# Minibinder substitutions against a Myroides HAD family hydrolase

The target is a HAD family hydrolase from Myroides.

Target sequence: MRVSFDFDGTLTEAEVAQYAKELTNKGIDVFIVTGRYNELLCAMNGGGSNDDLFLLADKIGITHKHIIFTNRADKSYTIGGSGLIWHLDDDLNALNDINRYSDVKGIWIGEDNWKEQCDKLIKEASI

Starting binder: VMTFAELLRKLERIGEALGRQAEAESAGLGEEARARIFFQAMLVYQDQSEKEFFEWRRAVAAQ

Co-folded model of the target and the binder:
Amino acid sequence: MRVSFDFDGTLTEAEVAQYAKELTNKGIDVFIVTGRYNELLCAMNGGGSNDDLFLLADKIGITHKHIIFTNRADKSYTIGGSGLIWHLDDDLNALNDINRYSDVKGIWIGEDNWKEQCDKLIKEASI
Amino acid sequence: VMTFAELLRKLERIGEALGRQAEAESAGLGEEARARIFFQAMLVYQDQSEKEFFEWRRAVAAQ
């Protein structure tokens, strides 16, 4: 079972990081899907790094193999066919595209009940 | 030690090989199964390219 989180503005929130850790501990395949440049493109474009992202992934227990850098490409295009149940994000434009152009359910972190929505979909996929 | 441009050409060749493998593996399959195979190929490519980049950076730093 696969689910994903954005990094900036999503996993950077302590409550969200704790939830992702709980899902990983339950044996759910947790992914990070971020619009950030990967390390190669950071080097090409004069710097930057993803050390903060890699450190948080290690703390939560997300394998680096499950970190997807879209390099500023649309997330809806990148995650098509992924088998992800849902993607949690703070960017409404990205979520609108995901919901419109992919089989992944986009969930907005700004909804009061975002965690209930995520849990409901996990329960439904488990049946 | 290869140049950065040589590294990029190597990664392009790796990506092309993974793409050819995904095409062959998905031949005659339905759209959903094909999309899953290409998504998996993308994951393998990102993992390999990250390893190649870190190895290259380490080799450059050792010069």
């Amino acid at each position: 079972m696969r689910v994903s989180f954005d990094f900036d503005g999503t996993l950077t929130e302590a409550e969200v990081a704790q939830y992702a850790k709980e899902l990983t501990n339950k044996g759910i395949d947790v992914f990070i899907v971020t619009g950030r440049y990967n390390e190669l493109l950071c080097a090409m474009n004069g710097g930057g790094s993803n050390d903060d992202l890699f450190l948080l992934a290690d703390k939560i227990g997300i394998t680096h193999k499950h970190i997807i850098f879209t390099n500023r490409a649309d997330k809806s295009y990148t995650i098509g066919g992924s088998g992800l149940i849902w993607h949690l994000d703070d960017d409404l434009n990205a979520l609108n595209d995901i919901n419109r152009y992919s089989d992944v359910k986009g969930i907005w972190i700004g909804e009061d009940n975002w965690k209930e929505q995520c849990d409901k979909l996990i329960k439904e996929a488990s049946i | 030690v290869m140049t950065f441009a040589e590294l990029l050409r190597k990664l392009e060749r790796i990506g092309e090989a993974l793409g050819r493998q995904a095409e062959a593996e998905s031949a005659g399959l339905g759209e959903e199964a094909r999309a899953r195979i290409f998504f998996q190929a993308m994951l393998v490519y990102q993992d390999q390219s990250e390893k190649e980049f870190f190895e290259w950076r380490r080799a450059v730093a050792a010069q």

All structures and binding outcomes here are computed predictions, not measurements.

## Helix 2 and its hydrophobic contacts

Once F53->N is in the binder, predicted affinity is lower than for the starting design, which is our baseline. F53, on helix 2, lies against target E39, L40 and A43, whereas asparagine only grazes E39 and L40. Binder F54 also loses its contact with target E39. A small polar amide probably covers this helical patch less well than a phenyl ring.

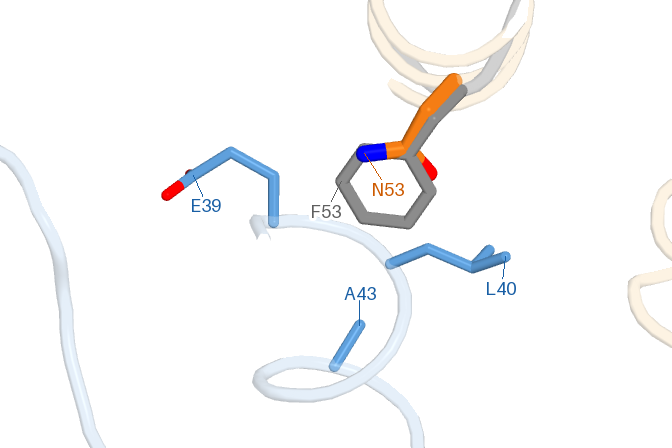
F53->N beside target E39, L40 and A43, with the old side chain in gray, the new one in orange and target residues in blue. These views use one predicted model apiece and draw its polar contacts as dashes; only those that persist from model to model count as bonds in the text.

Scoring F39->Y/F53->M suggests much poorer binding. In the baseline, binder F39 rests on target I68 and the loop residues G81 and S82, while F53 covers the helical patch. The mutant has no reliable placement on the target, so there are no new contacts to read, and the loss cannot be assigned to either substitution.

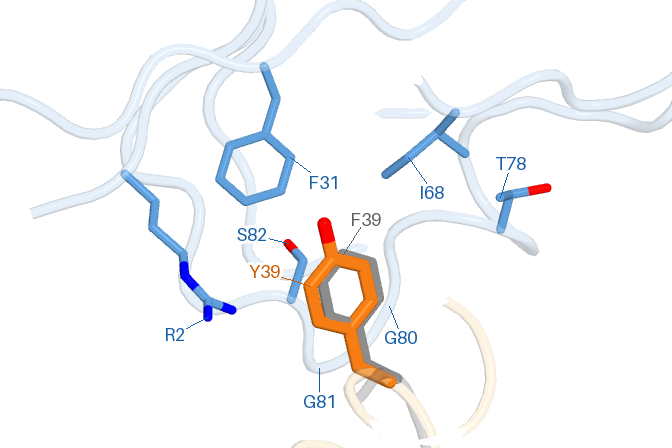
F39->Y overlaid on the baseline pose, near target F31, I68, G81 and S82.

Here's what F39->E/F53->M does to this binder: it sharply lowers predicted affinity. Both aromatic rings are gone, and the modelled complex is uncertain. Putting a carboxylate against target I68 could be costly, but this mutant shares M53 with the previous one, so the methionine could also be responsible.

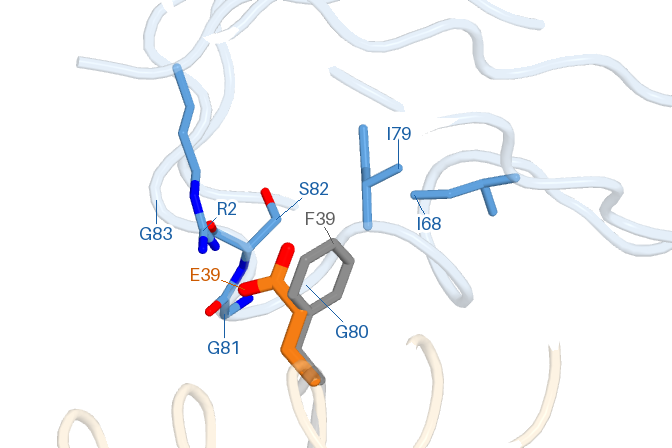
F39->E overlaid on the baseline pose, near target R2, I68, G81 and S82.

With R36->A/L43->H, the design is predicted to be a far poorer binder than the baseline. Binder R36 starts out near the like charge of target R2, and L43 sits against the target's strand residues F31 and I68. No dependable pose emerges for the mutant. Polar histidine may suit that greasy surface badly, though its effect is not separated from the alanine's.

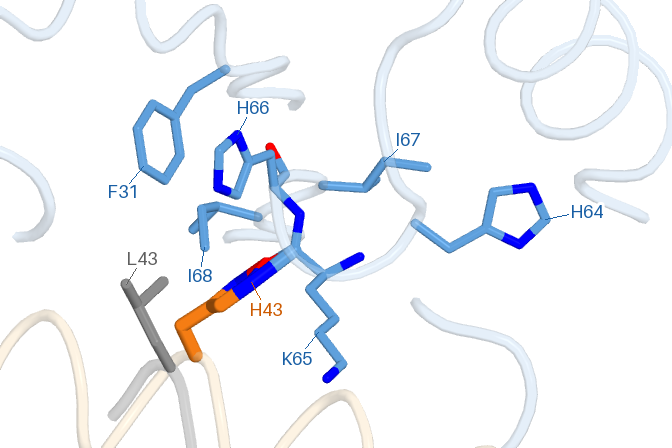
L43->H with target F31 and the stretch from H64 to I68.

## Polar contacts around target R2 and F69

Once R36->E/R57->I is in the sequence, affinity is expected to be much lower. On paper, glutamate could turn the repulsion from target R2 into attraction, and binder R57 only brushes target E39. Yet the mutant cannot be placed with confidence, and the baseline contacts do not explain so large a drop.

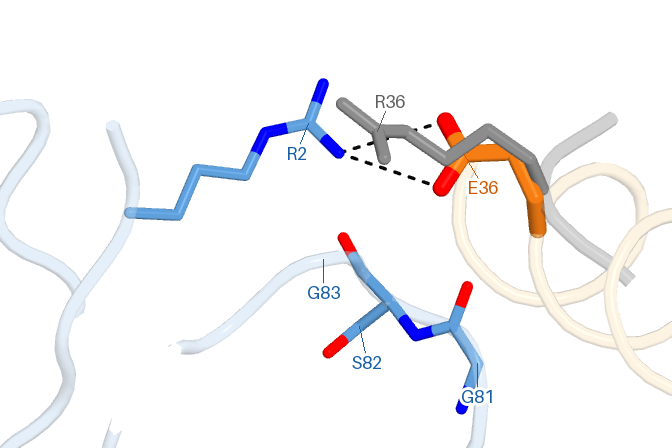
R36->E beside target R2, G81, S82 and G83.

Scoring R36->N alone suggests poorer binding to the target. Asparagine removes the positive charge near target R2, but it hardly reaches R2 or G81. The long arginine may offer something along this loop that outweighs the repulsion.

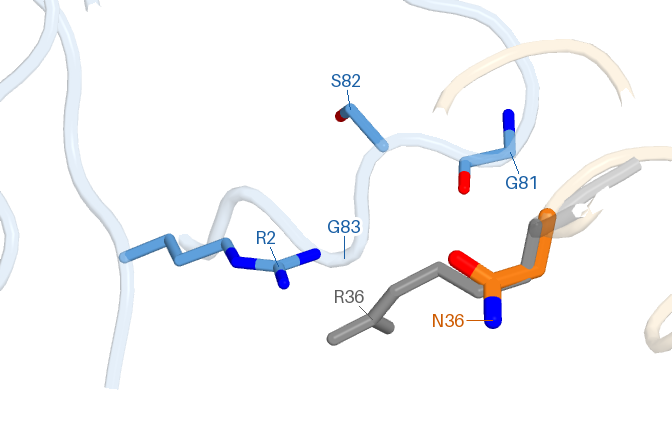
R36->N next to target R2 and the G81 to G83 loop.

Here's what Q46->F does in the prediction: it lowers affinity a great deal. Binder Q46, midway along helix 2, hydrogen bonds to the backbone of target F69, and the mutant gives no trustworthy complex. A phenyl ring cannot make that bond, so it may leave a strand backbone group unsatisfied while also crowding the site.

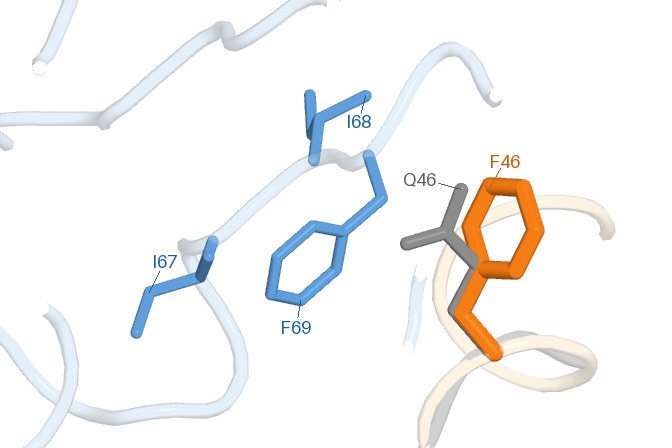
Q46->F overlaid on the baseline pose, with target I67, I68 and F69.

A35->G/R36->E in the binder: predicted to bind less well than the baseline. E36 does form a salt bridge with target R2. Binder A35 lightly touches target G80 and G81, whereas glycine grazes only G81, and binder F39 trades its G81 contact for target F31. Glycine may destabilize the helix, or the arginine may be missed. Either way, the salt bridge is not enough to make the pair favorable.

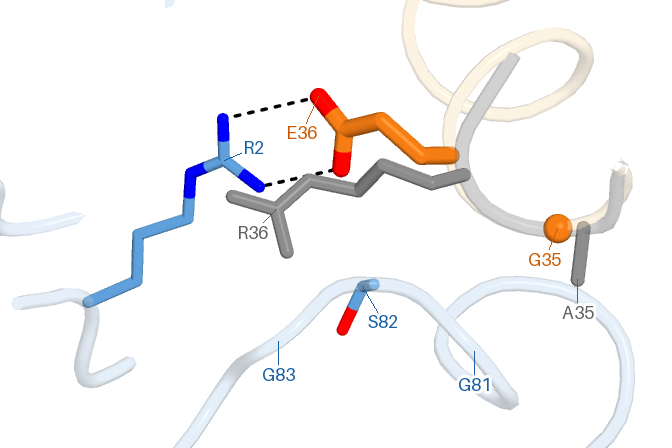
A35->G/R36->E with target R2, G81, S82 and G83.

## Target L40, the H64 loop and the periphery

Once L11->I/V44->D is in the sequence, predicted affinity is higher, and this mutant becomes the baseline. On helix 1, I11 contacts target L40 as leucine does, while neither valine nor aspartate at binder position 44 keeps a contact with the target. The differences appear elsewhere: binder E50 gains a hydrogen bond to target H64, R36 is no longer close to target R2, and F39 comes off target G81. A small shift in how the binder sits could explain the gain, but neither substitution can take the credit alone.

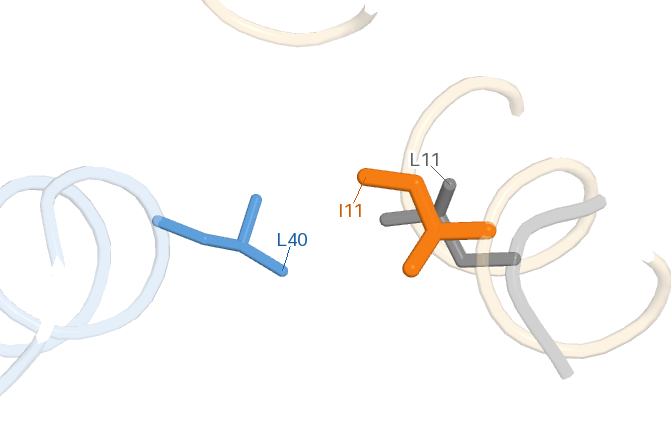
L11->I against target L40.

Scoring E50->R suggests better binding, so R50 joins I11 and D44 in the baseline. Both side chains rest on target F54. Where glutamate hydrogen bonds to target H64, arginine bonds to the backbone of H64 and I67, and binder Q46 adds packing against target I68. A guanidinium group on a long arm is well suited to reaching backbone carbonyls, which may help, as may removing the negative charge.

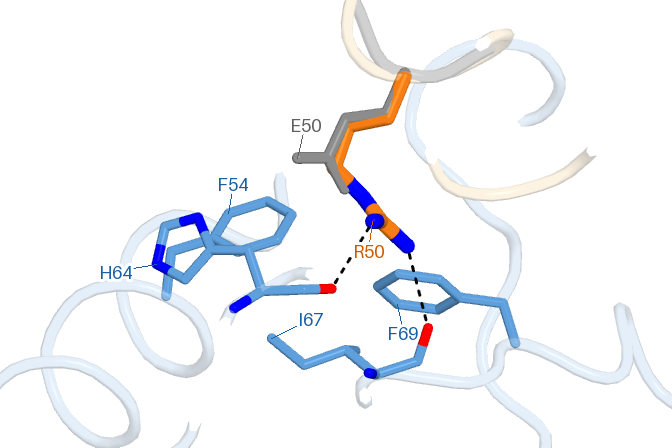
E50->R among target F54, H64, I67 and F69.

Here's what K51->N does to this binder: it leaves predicted affinity about the same. K51 lies near the like charge of target K65, and asparagine has no lasting target contact. Meanwhile, binder R36 again comes close to target R2, so any relief may be small or offset. The baseline keeps K51.

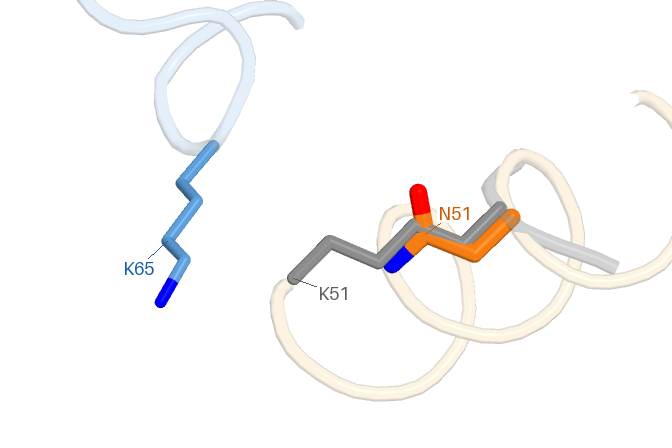
K51->N near target K65.

Q21->E in the binder: predicted to be on par with the baseline. Neither residue at this helix 1 position makes a persistent contact with the target, so the added charge presumably has little to act on. The substitution is not carried forward.

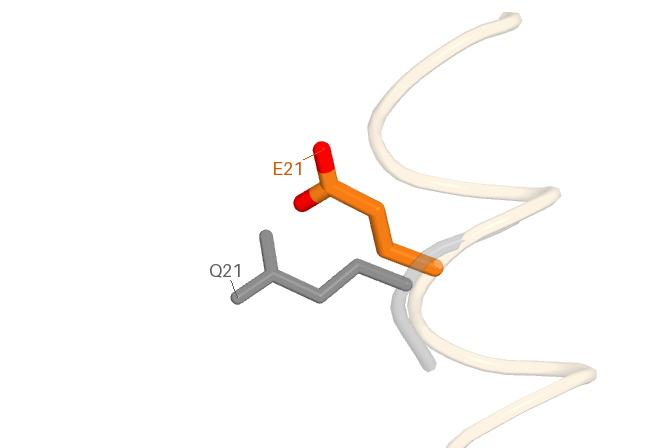
Q21->E, with no target residue near enough to be drawn.

## The target's F31/I68 and L40/M44 surfaces

Once F39->Y is in the sequence on its own, computed affinity is far lower. In the current baseline, F39 nestles against target F31, I68 and S82. Tyrosine contacts G81 and S82 instead, giving up the hydrophobic strand residues. Binder A35 and R36 also lose their hold on that loop, including R36's hydrogen bond to the G81 backbone, although R50 gains packing on target H64. The site seems to have little tolerance for an added hydroxyl.

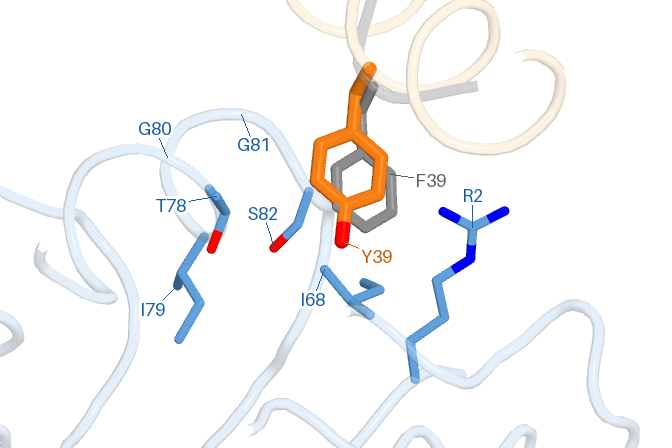
F39->Y with target R2, I68 and the stretch from T78 to S82.

Scoring F39->E suggests much poorer binding, with no convincing bound arrangement. It replaces the ring that covers target F31 and I68 with a smaller, charged group that is costly to strip of water. As with tyrosine, the large loss occurs without any change at binder position 53.

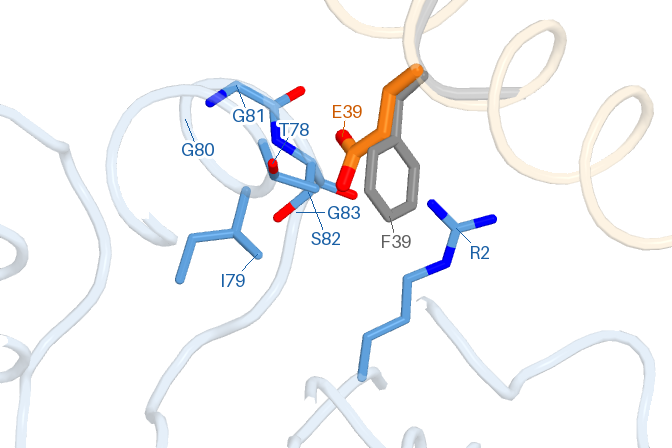
F39->E overlaid on the baseline pose, with target R2 and T78 through G83.

Here's what L8->Y does on helix 1: it keeps modelled affinity roughly unchanged. Leucine touches target L40, and tyrosine reaches both L40 and M44. There appears to be room for a larger side chain, but the extra contact brings no clear benefit, and L8 stays.

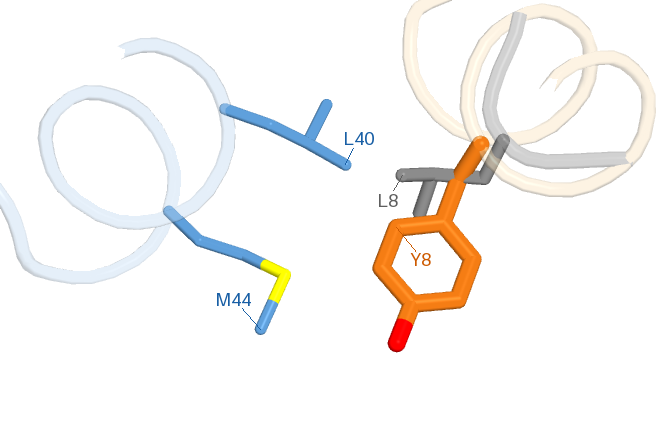
L8->Y beside target L40 and M44.

With F39->L/Q46->E, the design is expected to bind far more weakly than the baseline, and its placement is unresolved. Leucine is hydrophobic but may not fill the space by target F31, I68 and S82. Glutamate resembles Q46 in shape, yet brings a charge next to target I68 and cannot donate a hydrogen bond to the F69 backbone. Either substitution, or both, could account for the loss.

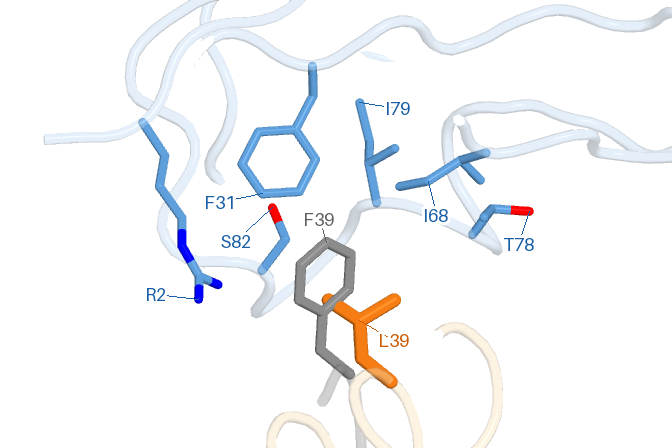
F39->L among target R2, F31, I68, T78, I79 and S82.

Once I11->V/L43->K is in the sequence, predicted affinity is lower. V11 still touches target L40, while K43 keeps leucine's contact with target F31 but loses I68. Binder L7 replaces L8 against target L40, and Q46 adds packing on target F69. At target G81, binder F39 gains contact as A35's packing and R36's hydrogen bond disappear. A charge on the hydrophobic strand surface is a plausible cause, though the smaller valine may contribute.

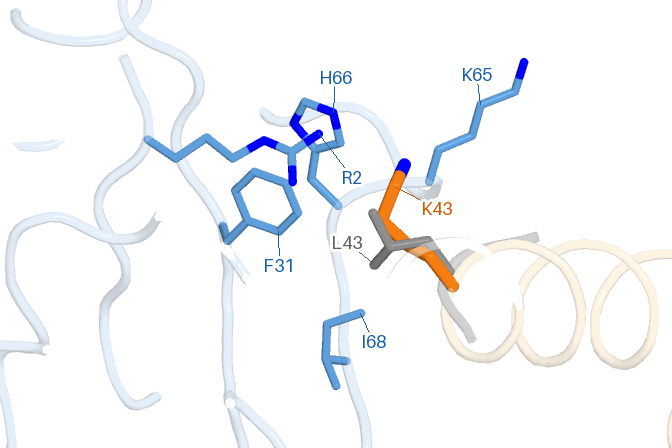
L43->K with target R2, F31, K65, H66 and I68.

## The site beside target F54

Scoring Q21->E/R50->N suggests essentially unchanged binding, and the baseline stands. Binder position 21 still has no regular partner on the target. N50 stays against target F54 but lacks arginine's backbone hydrogen bonds to H64 and I67. Elsewhere, binder L8 picks up target M44, F4 loses target L40, and R36 approaches target R2.

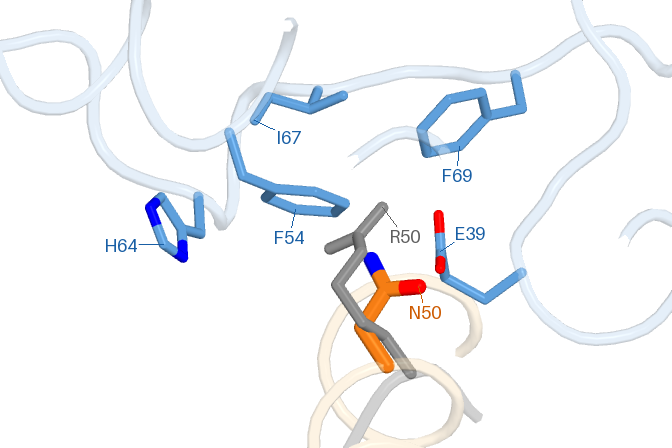
R50->N from the double mutant, with target E39, F54, H64, I67 and F69.

Here's what R50->N does by itself: it keeps predicted affinity about level, so R50 is retained. Again the contact with target F54 survives and the backbone bonds go. Binder R57 gains a salt bridge to target D51, while F4 leaves target L40 and R36 nears target R2. Since asparagine does about as well as arginine, the gain from E50->R may owe more to removing glutamate than to those backbone bonds.

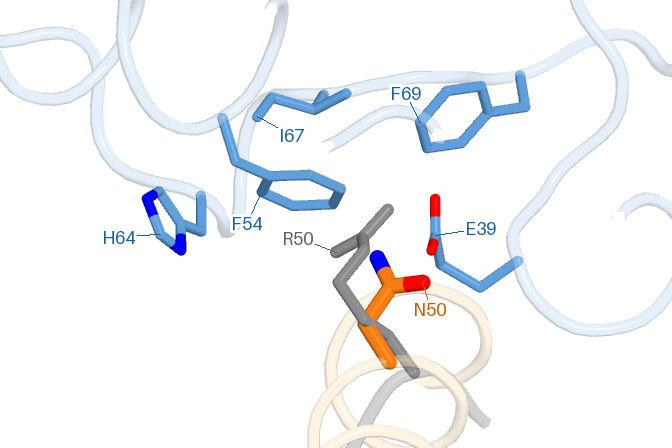
R50->N alone, with target E39, F54, H64, I67 and F69.

## The interface as a whole

The best design overall carries L11->I/V44->D/E50->R. It is predicted to bind far better than the start, with a confidently modelled interface.

Final binder: VMTFAELLRKIERIGEALGRQAEAESAGLGEEARARIFFQAMLDYQDQSRKEFFEWRRAVAAQ

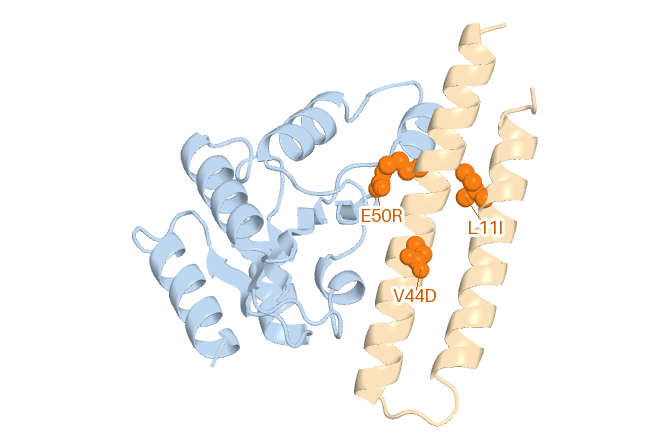
The final complex, with the target in pale blue, the binder in pale orange and the side chains from L11->I/V44->D/E50->R as orange spheres.

The predictions favor a binder whose helix 2 covers two largely hydrophobic areas. Binder F39 and L43 lie on target F31 and I68, with M42 also on I68, and binder F53 covers target E39, L40 and A43. Single substitutions support phenylalanine at 39 and 53, while the case for leucine at 43 rests on double mutants. Between these areas, Q46 supplies a neutral amide for the target's F69 backbone. Arginine is preferred at 36, where it can reach the target's G81 and S82 despite the nearby R2.

Other positions look more forgiving. Binder position 50, against target F54, does comparably with arginine or asparagine and less well with glutamate. On helix 1, the hydrophobic F4, L8 and I11 gather around target L40, and position 8 also accepts tyrosine. The substitutions at 21 and 51 make little difference.

The predictions argue against a hydroxyl or negative charge at binder position 39, a phenyl ring at 46, and asparagine at 36 or 53. With less certainty, they also disfavor polar or charged residues at 43, and trading R36 for glutamate just to pair with target R2.